Student: A loop in the cell shape determination protein CcmA, from Alphaproteobacteria, presents an aspartate to a 91-residue minibinder.

The target sequence is: MAEDKISILLSDVSIEGDLVEKDKIIVDAKISGDIKADDIEAHSNSSITGNITSKNAALGGKLKGNVNSDKIKIQKTAEIEGVLSQKTLAIEEGAKLKIKTETIK

The starting binder is: GPERIARTLKTSAGPVPVVVEADSDDVDVDVEHTEKDGKLRVVVRMTDKKPKDGKPKTYSFAVTMPVENAVKRLIVFRLRDGAPVARTEYR

Structure prediction before any mutation:
């Protein structure tokens, strides 16, 4: 099964540059740049500075930047600063947020 | 057709393999590395000279990790549909 390409970025890794993937990215690393994929999972050790564009975003780490996604789930471990643009937004208790939200149609 | 280009970086902790996988017939790959404070920084530049879109493009990507961890891994860069994609880990 080679059609599902999953990029897994480990917590001891720092990346500079933009990440573009058709399918899914799992991030547990420090990223400086923009990320675009259908599905993004930012795990609790991630630290992202830049903008995210996706269909689905599950955010559990540190993020400074804007998110444009159809569905955004903010997990309890998240620390997020920026503007979230979404069709649906779910926030777990415990997240630390300095955000502005905008619902898109 | 698809290309797989392999390099081995000589580091203070030993050899570090780097692989570039590309969806293109004609790709130039330049891999450079530096070490500072126990961390390895790898910069890959990939130039697709005959893209299907007709626009040659160079992609640059930098990955930094502790050099002692890098020798335990395979660093993979993938150029697919004009998009660089991140690394995988081997144990």

How do they meet?

Tutor: Every structure and binding effect here is a computed estimate, presumably sensible but not measured. That aspartate is target D12, which forms a salt bridge with binder R73, hydrogen-bonds to N69 and rests against P66. The binder's fifth strand runs along the adjoining target strand, with backbone hydrogen bonds joining binder T64 to target S14 and binder A62 to target E16. Binder R41 and R78 form salt bridges with target E16 and E21, respectively. Each mutant is built on the best binder so far, the current lead, and compared with it.

Student: What do the replacements V63R and M65K do together?

Tutor: Predicted affinity decreases sharply. On the fifth strand, V63 grazes target V13, S14 and I15, and M65 lies against V13. The mutant cannot be placed reliably. Two positive charges may suit this largely nonpolar patch poorly, but their effects are not separated.

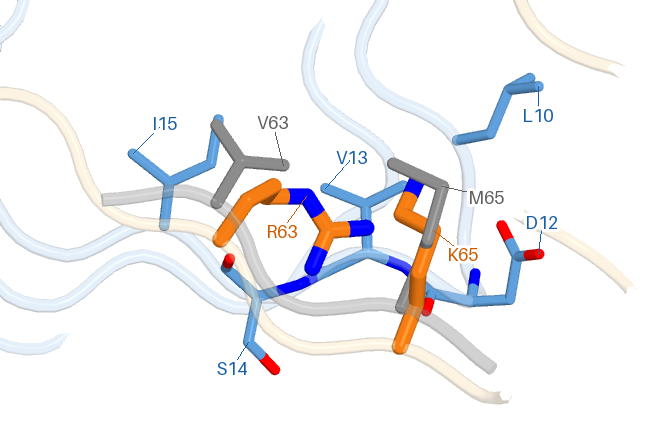
V63R and M65K laid onto the earlier pose, with old side chains gray, new ones orange, and target L10, D12, V13, S14 and I15 blue. Each close-up shows one of several predicted models, with close polar atoms joined by dashes; the description keeps to bonds found in a majority of the models.

Student: And T64F, between those positions?

Tutor: It decreases predicted affinity. T64 pairs with the backbone of target S14, whereas the mutant's binding mode is uncertain. Phenylalanine has the same backbone groups, so its bulk or lack of beta branching may be responsible.

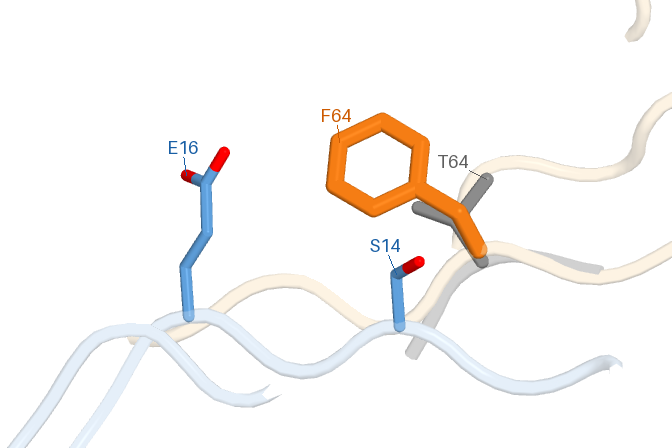
T64F beside target S14 and E16.

Student: What about R41Y, on the fourth strand?

Tutor: Predicted affinity decreases. Tyrosine lacks the charge for arginine's salt bridge with target E16, which may explain why no dependable complex emerges.

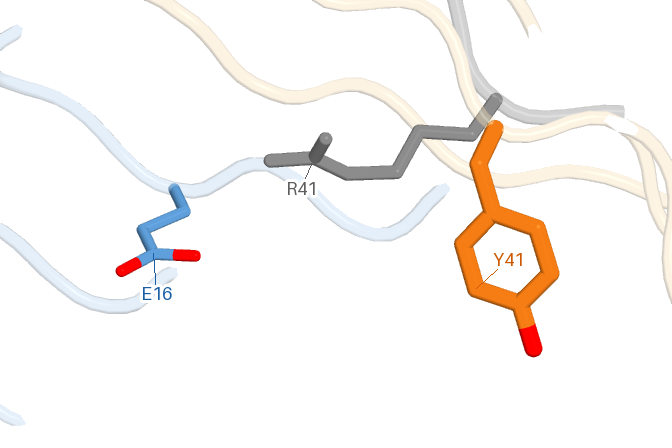
R41Y with target E16.

Student: How does A62K fare?

Tutor: There is a large decrease in predicted affinity. A62 nestles against target E16 while bonding to its backbone, and with lysine the arrangement is unresolved. Opposite charges usually attract, but a long side chain may not fit where the strands meet.

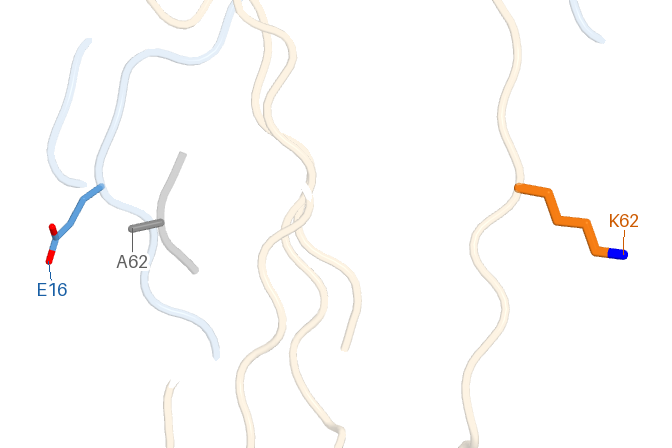
A62K laid onto the earlier pose, near target E16.

Student: What happens with P66S?

Tutor: Predicted affinity decreases. The proline leans on target D12 from the fifth strand, while the serine mutant has no clear placement. The ring probably offers both contact surface and backbone rigidity.

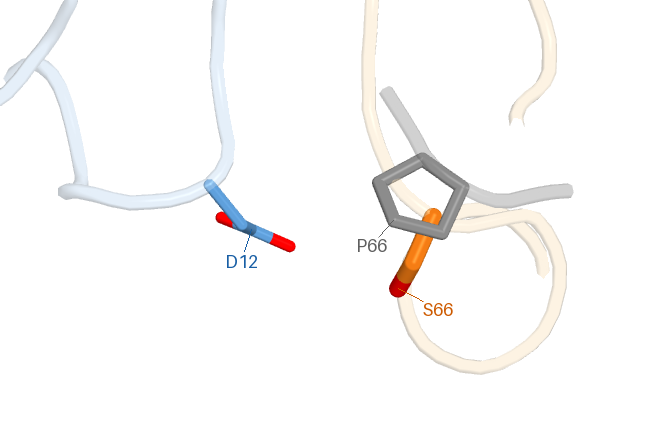
P66S next to target D12.

Student: And M65N?

Tutor: Predicted affinity is essentially unchanged, so the starting binder remains the current lead. Asparagine contacts target V13 as methionine does, suggesting that a hydrophobic side chain is optional here. Elsewhere, binder R78 loses its salt bridge with target E21.

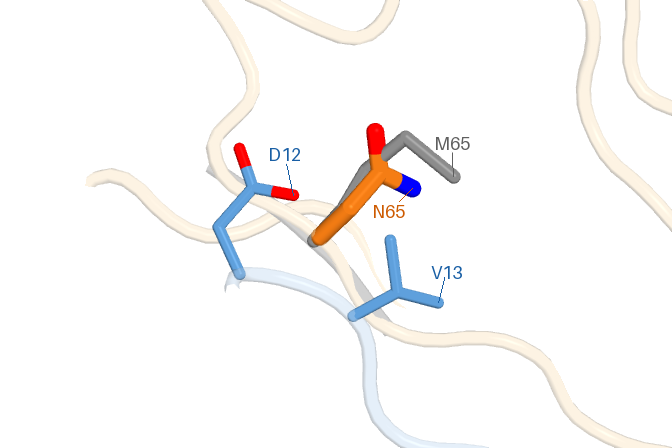
M65N with target D12 and V13.

Student: What does R73M do, on the sixth strand?

Tutor: It decreases predicted affinity. Methionine keeps much of arginine's length but cannot form the salt bridge with target D12, and the docking becomes doubtful. The missing charge is a likely cause.

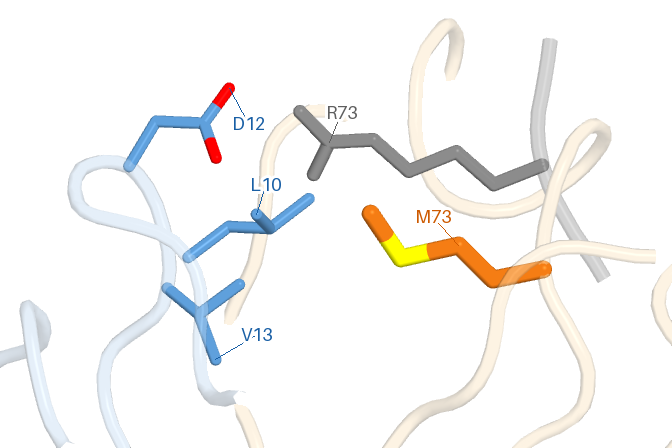
R73M near target L10, D12 and V13.

Student: How about A62W?

Tutor: Predicted affinity decreases steeply. Alanine's close contact with target E16 gives way to an uncertain complex. Since lysine and tryptophan differ so much chemically, size is plausibly their shared problem.

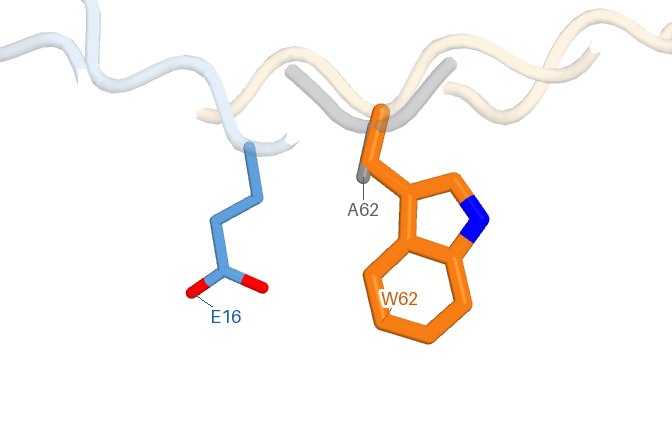
A62W beside target E16.

Student: What follows from T88V, on the seventh strand?

Tutor: Predicted affinity increases, and this mutant becomes the current lead. T88 has no consistent contact with the target, whereas valine brushes target I8 and V13. Binder V63 also settles against target I15. Exchanging a hydroxyl for a methyl probably suits these nonpolar neighbours.

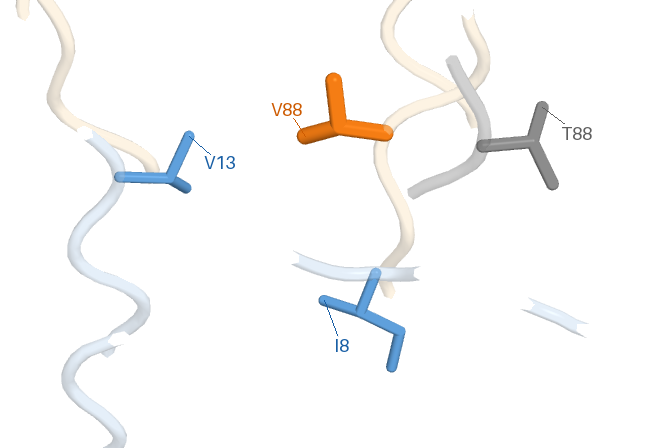
T88V near target I8 and V13, with the old binder laid onto the new pose.

Student: And N69D, in the binder's helix?

Tutor: Predicted affinity decreases greatly. N69 hydrogen-bonds to target D12, and the mutant has no trustworthy placement. Aspartate is similar in shape but lacks the amide donor, and it probably repels D12.

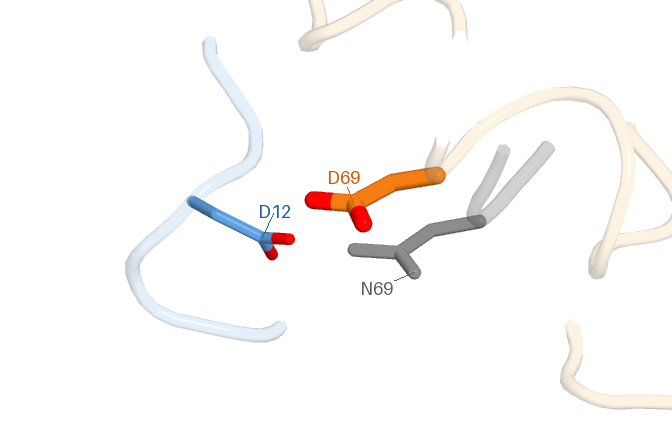
N69D with target D12.

Student: What about F61Q with A83E?

Tutor: The pair increases predicted affinity, and both are carried forward. In the T88V binder, F61 on the fifth strand lies against target G17 and D18. Glutamine instead hydrogen-bonds to the D18 backbone. On the seventh strand, position 83 contacts target V20 before and after. The new bond may help, though neither replacement is tested alone.

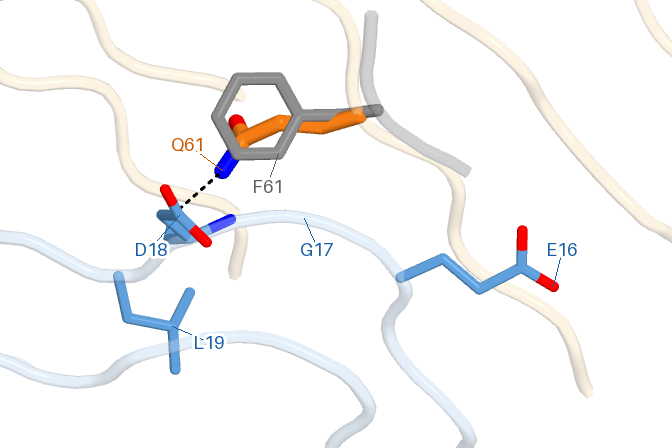
F61Q among target E16, G17, D18 and L19.

Student: How does A62W behave in this background?

Tutor: Again, predicted affinity decreases sharply. Alanine still sits against target E16 and bonds to its backbone, and the tryptophan mutant still cannot be positioned with confidence. The neighbouring glutamine apparently makes no room for it.

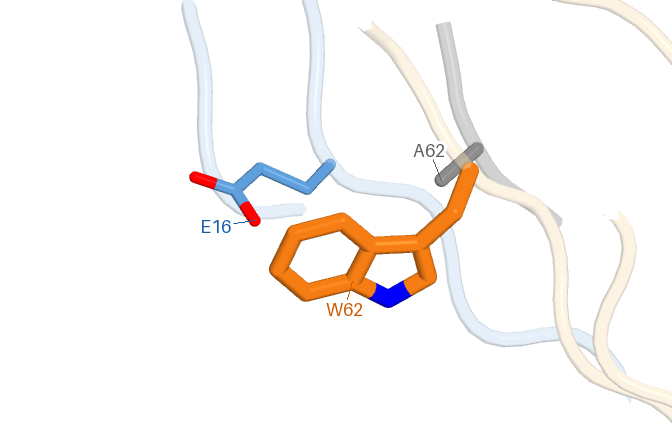
A62W and target E16.

Student: What do R73K and A86E do together?

Tutor: They bring a large decrease in predicted affinity. R73 touches target L10 and pairs with D12, while A86 on the seventh strand rests on target I15. The mutant's contacts are unclear. Lysine may reach D12 less well, or glutamate may put a charge against nonpolar I15, or both.

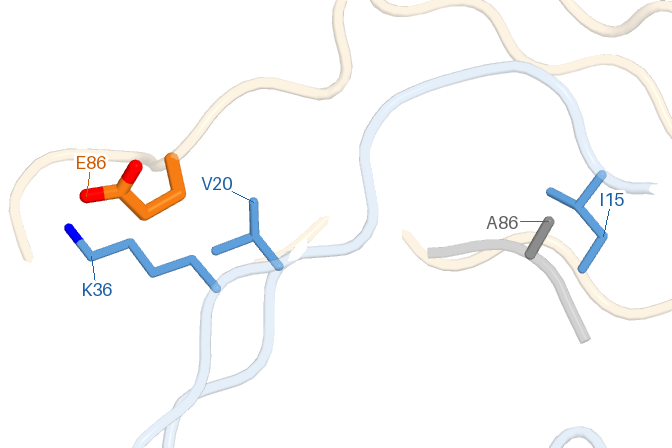
A86E laid onto the earlier pose, with target I15, V20 and K36.

Student: And T64V with Y90F?

Tutor: Predicted affinity decreases. Valine retains the backbone bond to target S14, and phenylalanine, on the seventh strand, retains tyrosine's contact with target L10. The contacts therefore don't explain the result, and either replacement could be responsible.

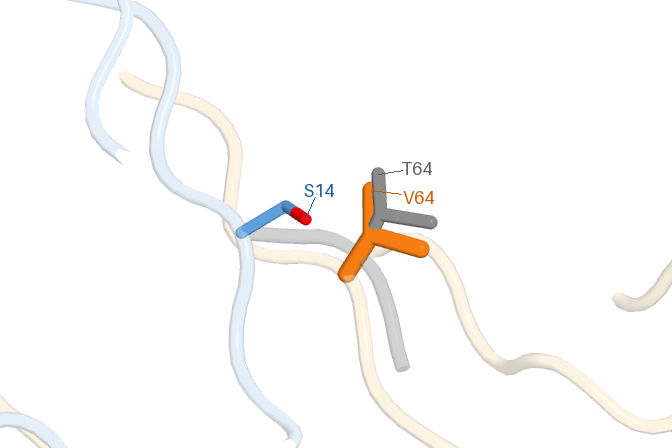
T64V beside target S14.

Student: What about Y90E alone?

Tutor: Predicted affinity increases, making this the current lead. Glutamate lies against target L10 as tyrosine does, and binder P84 gains a contact with target D18. Glutamate's methylene groups may supply enough packing while its charged tip stays in water.

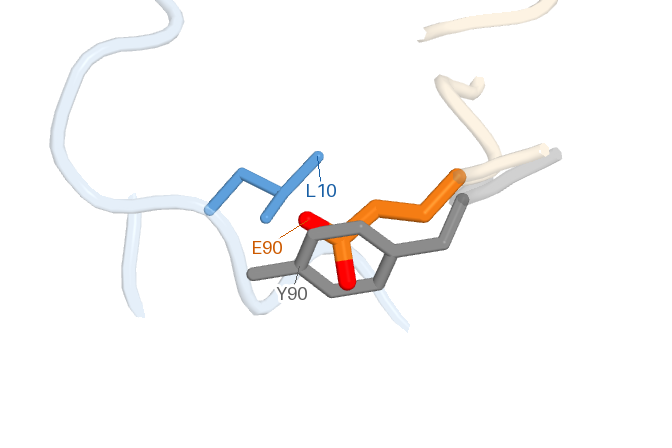
Y90E next to target L10.

Student: How do R78E and R87M fare?

Tutor: Together they decrease predicted affinity. On the sixth strand, R78's salt bridge with target E21 turns into two neighbouring negative charges, and binder R80 loses a salt bridge with target D4. Position 87, on the seventh strand, contacts target I6 either way. Repulsion seems the likeliest explanation, although R87M could contribute.

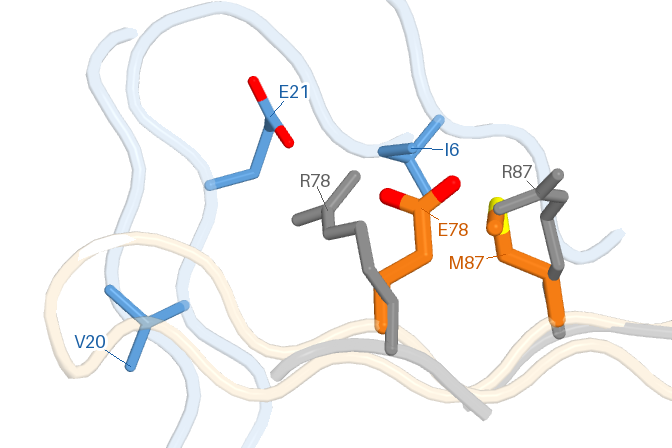
R78E and R87M with target I6, V20 and E21.

Student: And S60P with E83D?

Tutor: Predicted affinity increases, and both join the current lead. Proline, like serine, only skims target E16 and G17 from the fifth strand, and aspartate keeps the contact with target V20. These unchanged contacts offer no explanation, and neither replacement can take sole credit.

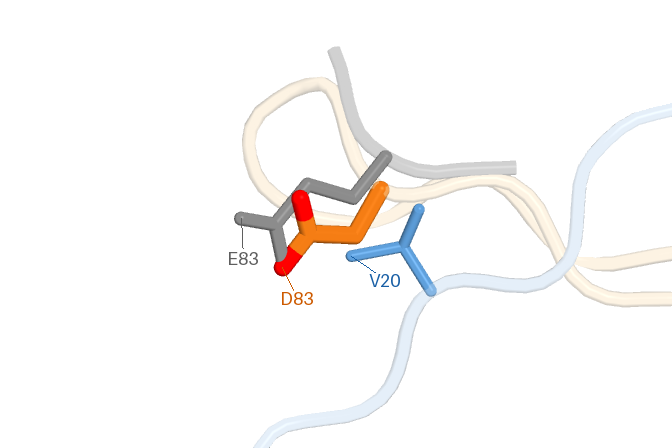
E83D beside target V20.

Student: Which binder ranks highest overall?

Tutor: The one carrying S60P, F61Q, A83D, T88V and Y90E, whose predicted affinity is far above that of the start.

Its sequence is: GPERIARTLKTSAGPVPVVVEADSDDVDVDVEHTEKDGKLRVVVRMTDKKPKDGKPKTYPQAVTMPVENAVKRLIVFRLRDGDPVARVEER

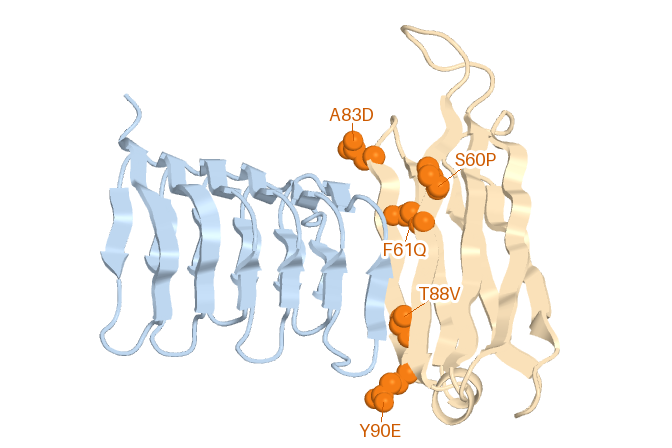
The whole final complex, with the target pale blue, the binder pale orange, and side chains that differ from the start as orange spheres.

Student: So what does this target want from a binder?

Tutor: The predictions favor a paired strand flanked by partners for the target's acidic residues. Binder A62 and T64 bond to the backbone of target E16 and S14, and binder Q61 reaches the backbone of target D18. Target D12 is best served by the binder's rigid P66, hydrogen-bonding N69 and positively charged R73. Binder arginines also meet the other acids: R41 pairs with target E16, R78 with E21, and R80 with D4 and E21.

For the target's nonpolar surface, the predictions favor compact hydrophobic side chains on the seventh strand, with binder V85 on target I6, A86 on I15, and V88 on L10 and V13. On either side, binder positions 83 and 90 accept acidic residues, while position 65 on the fifth strand tolerates asparagine.

They argue against bulk at binder position 62, phenylalanine at 64, serine at 66, removing the arginines at 41 and 73, and placing an acid opposite target D12. Charges at binder positions 63 and 86, and an acid at 78, also look unfavorable, though that evidence comes only from paired replacements.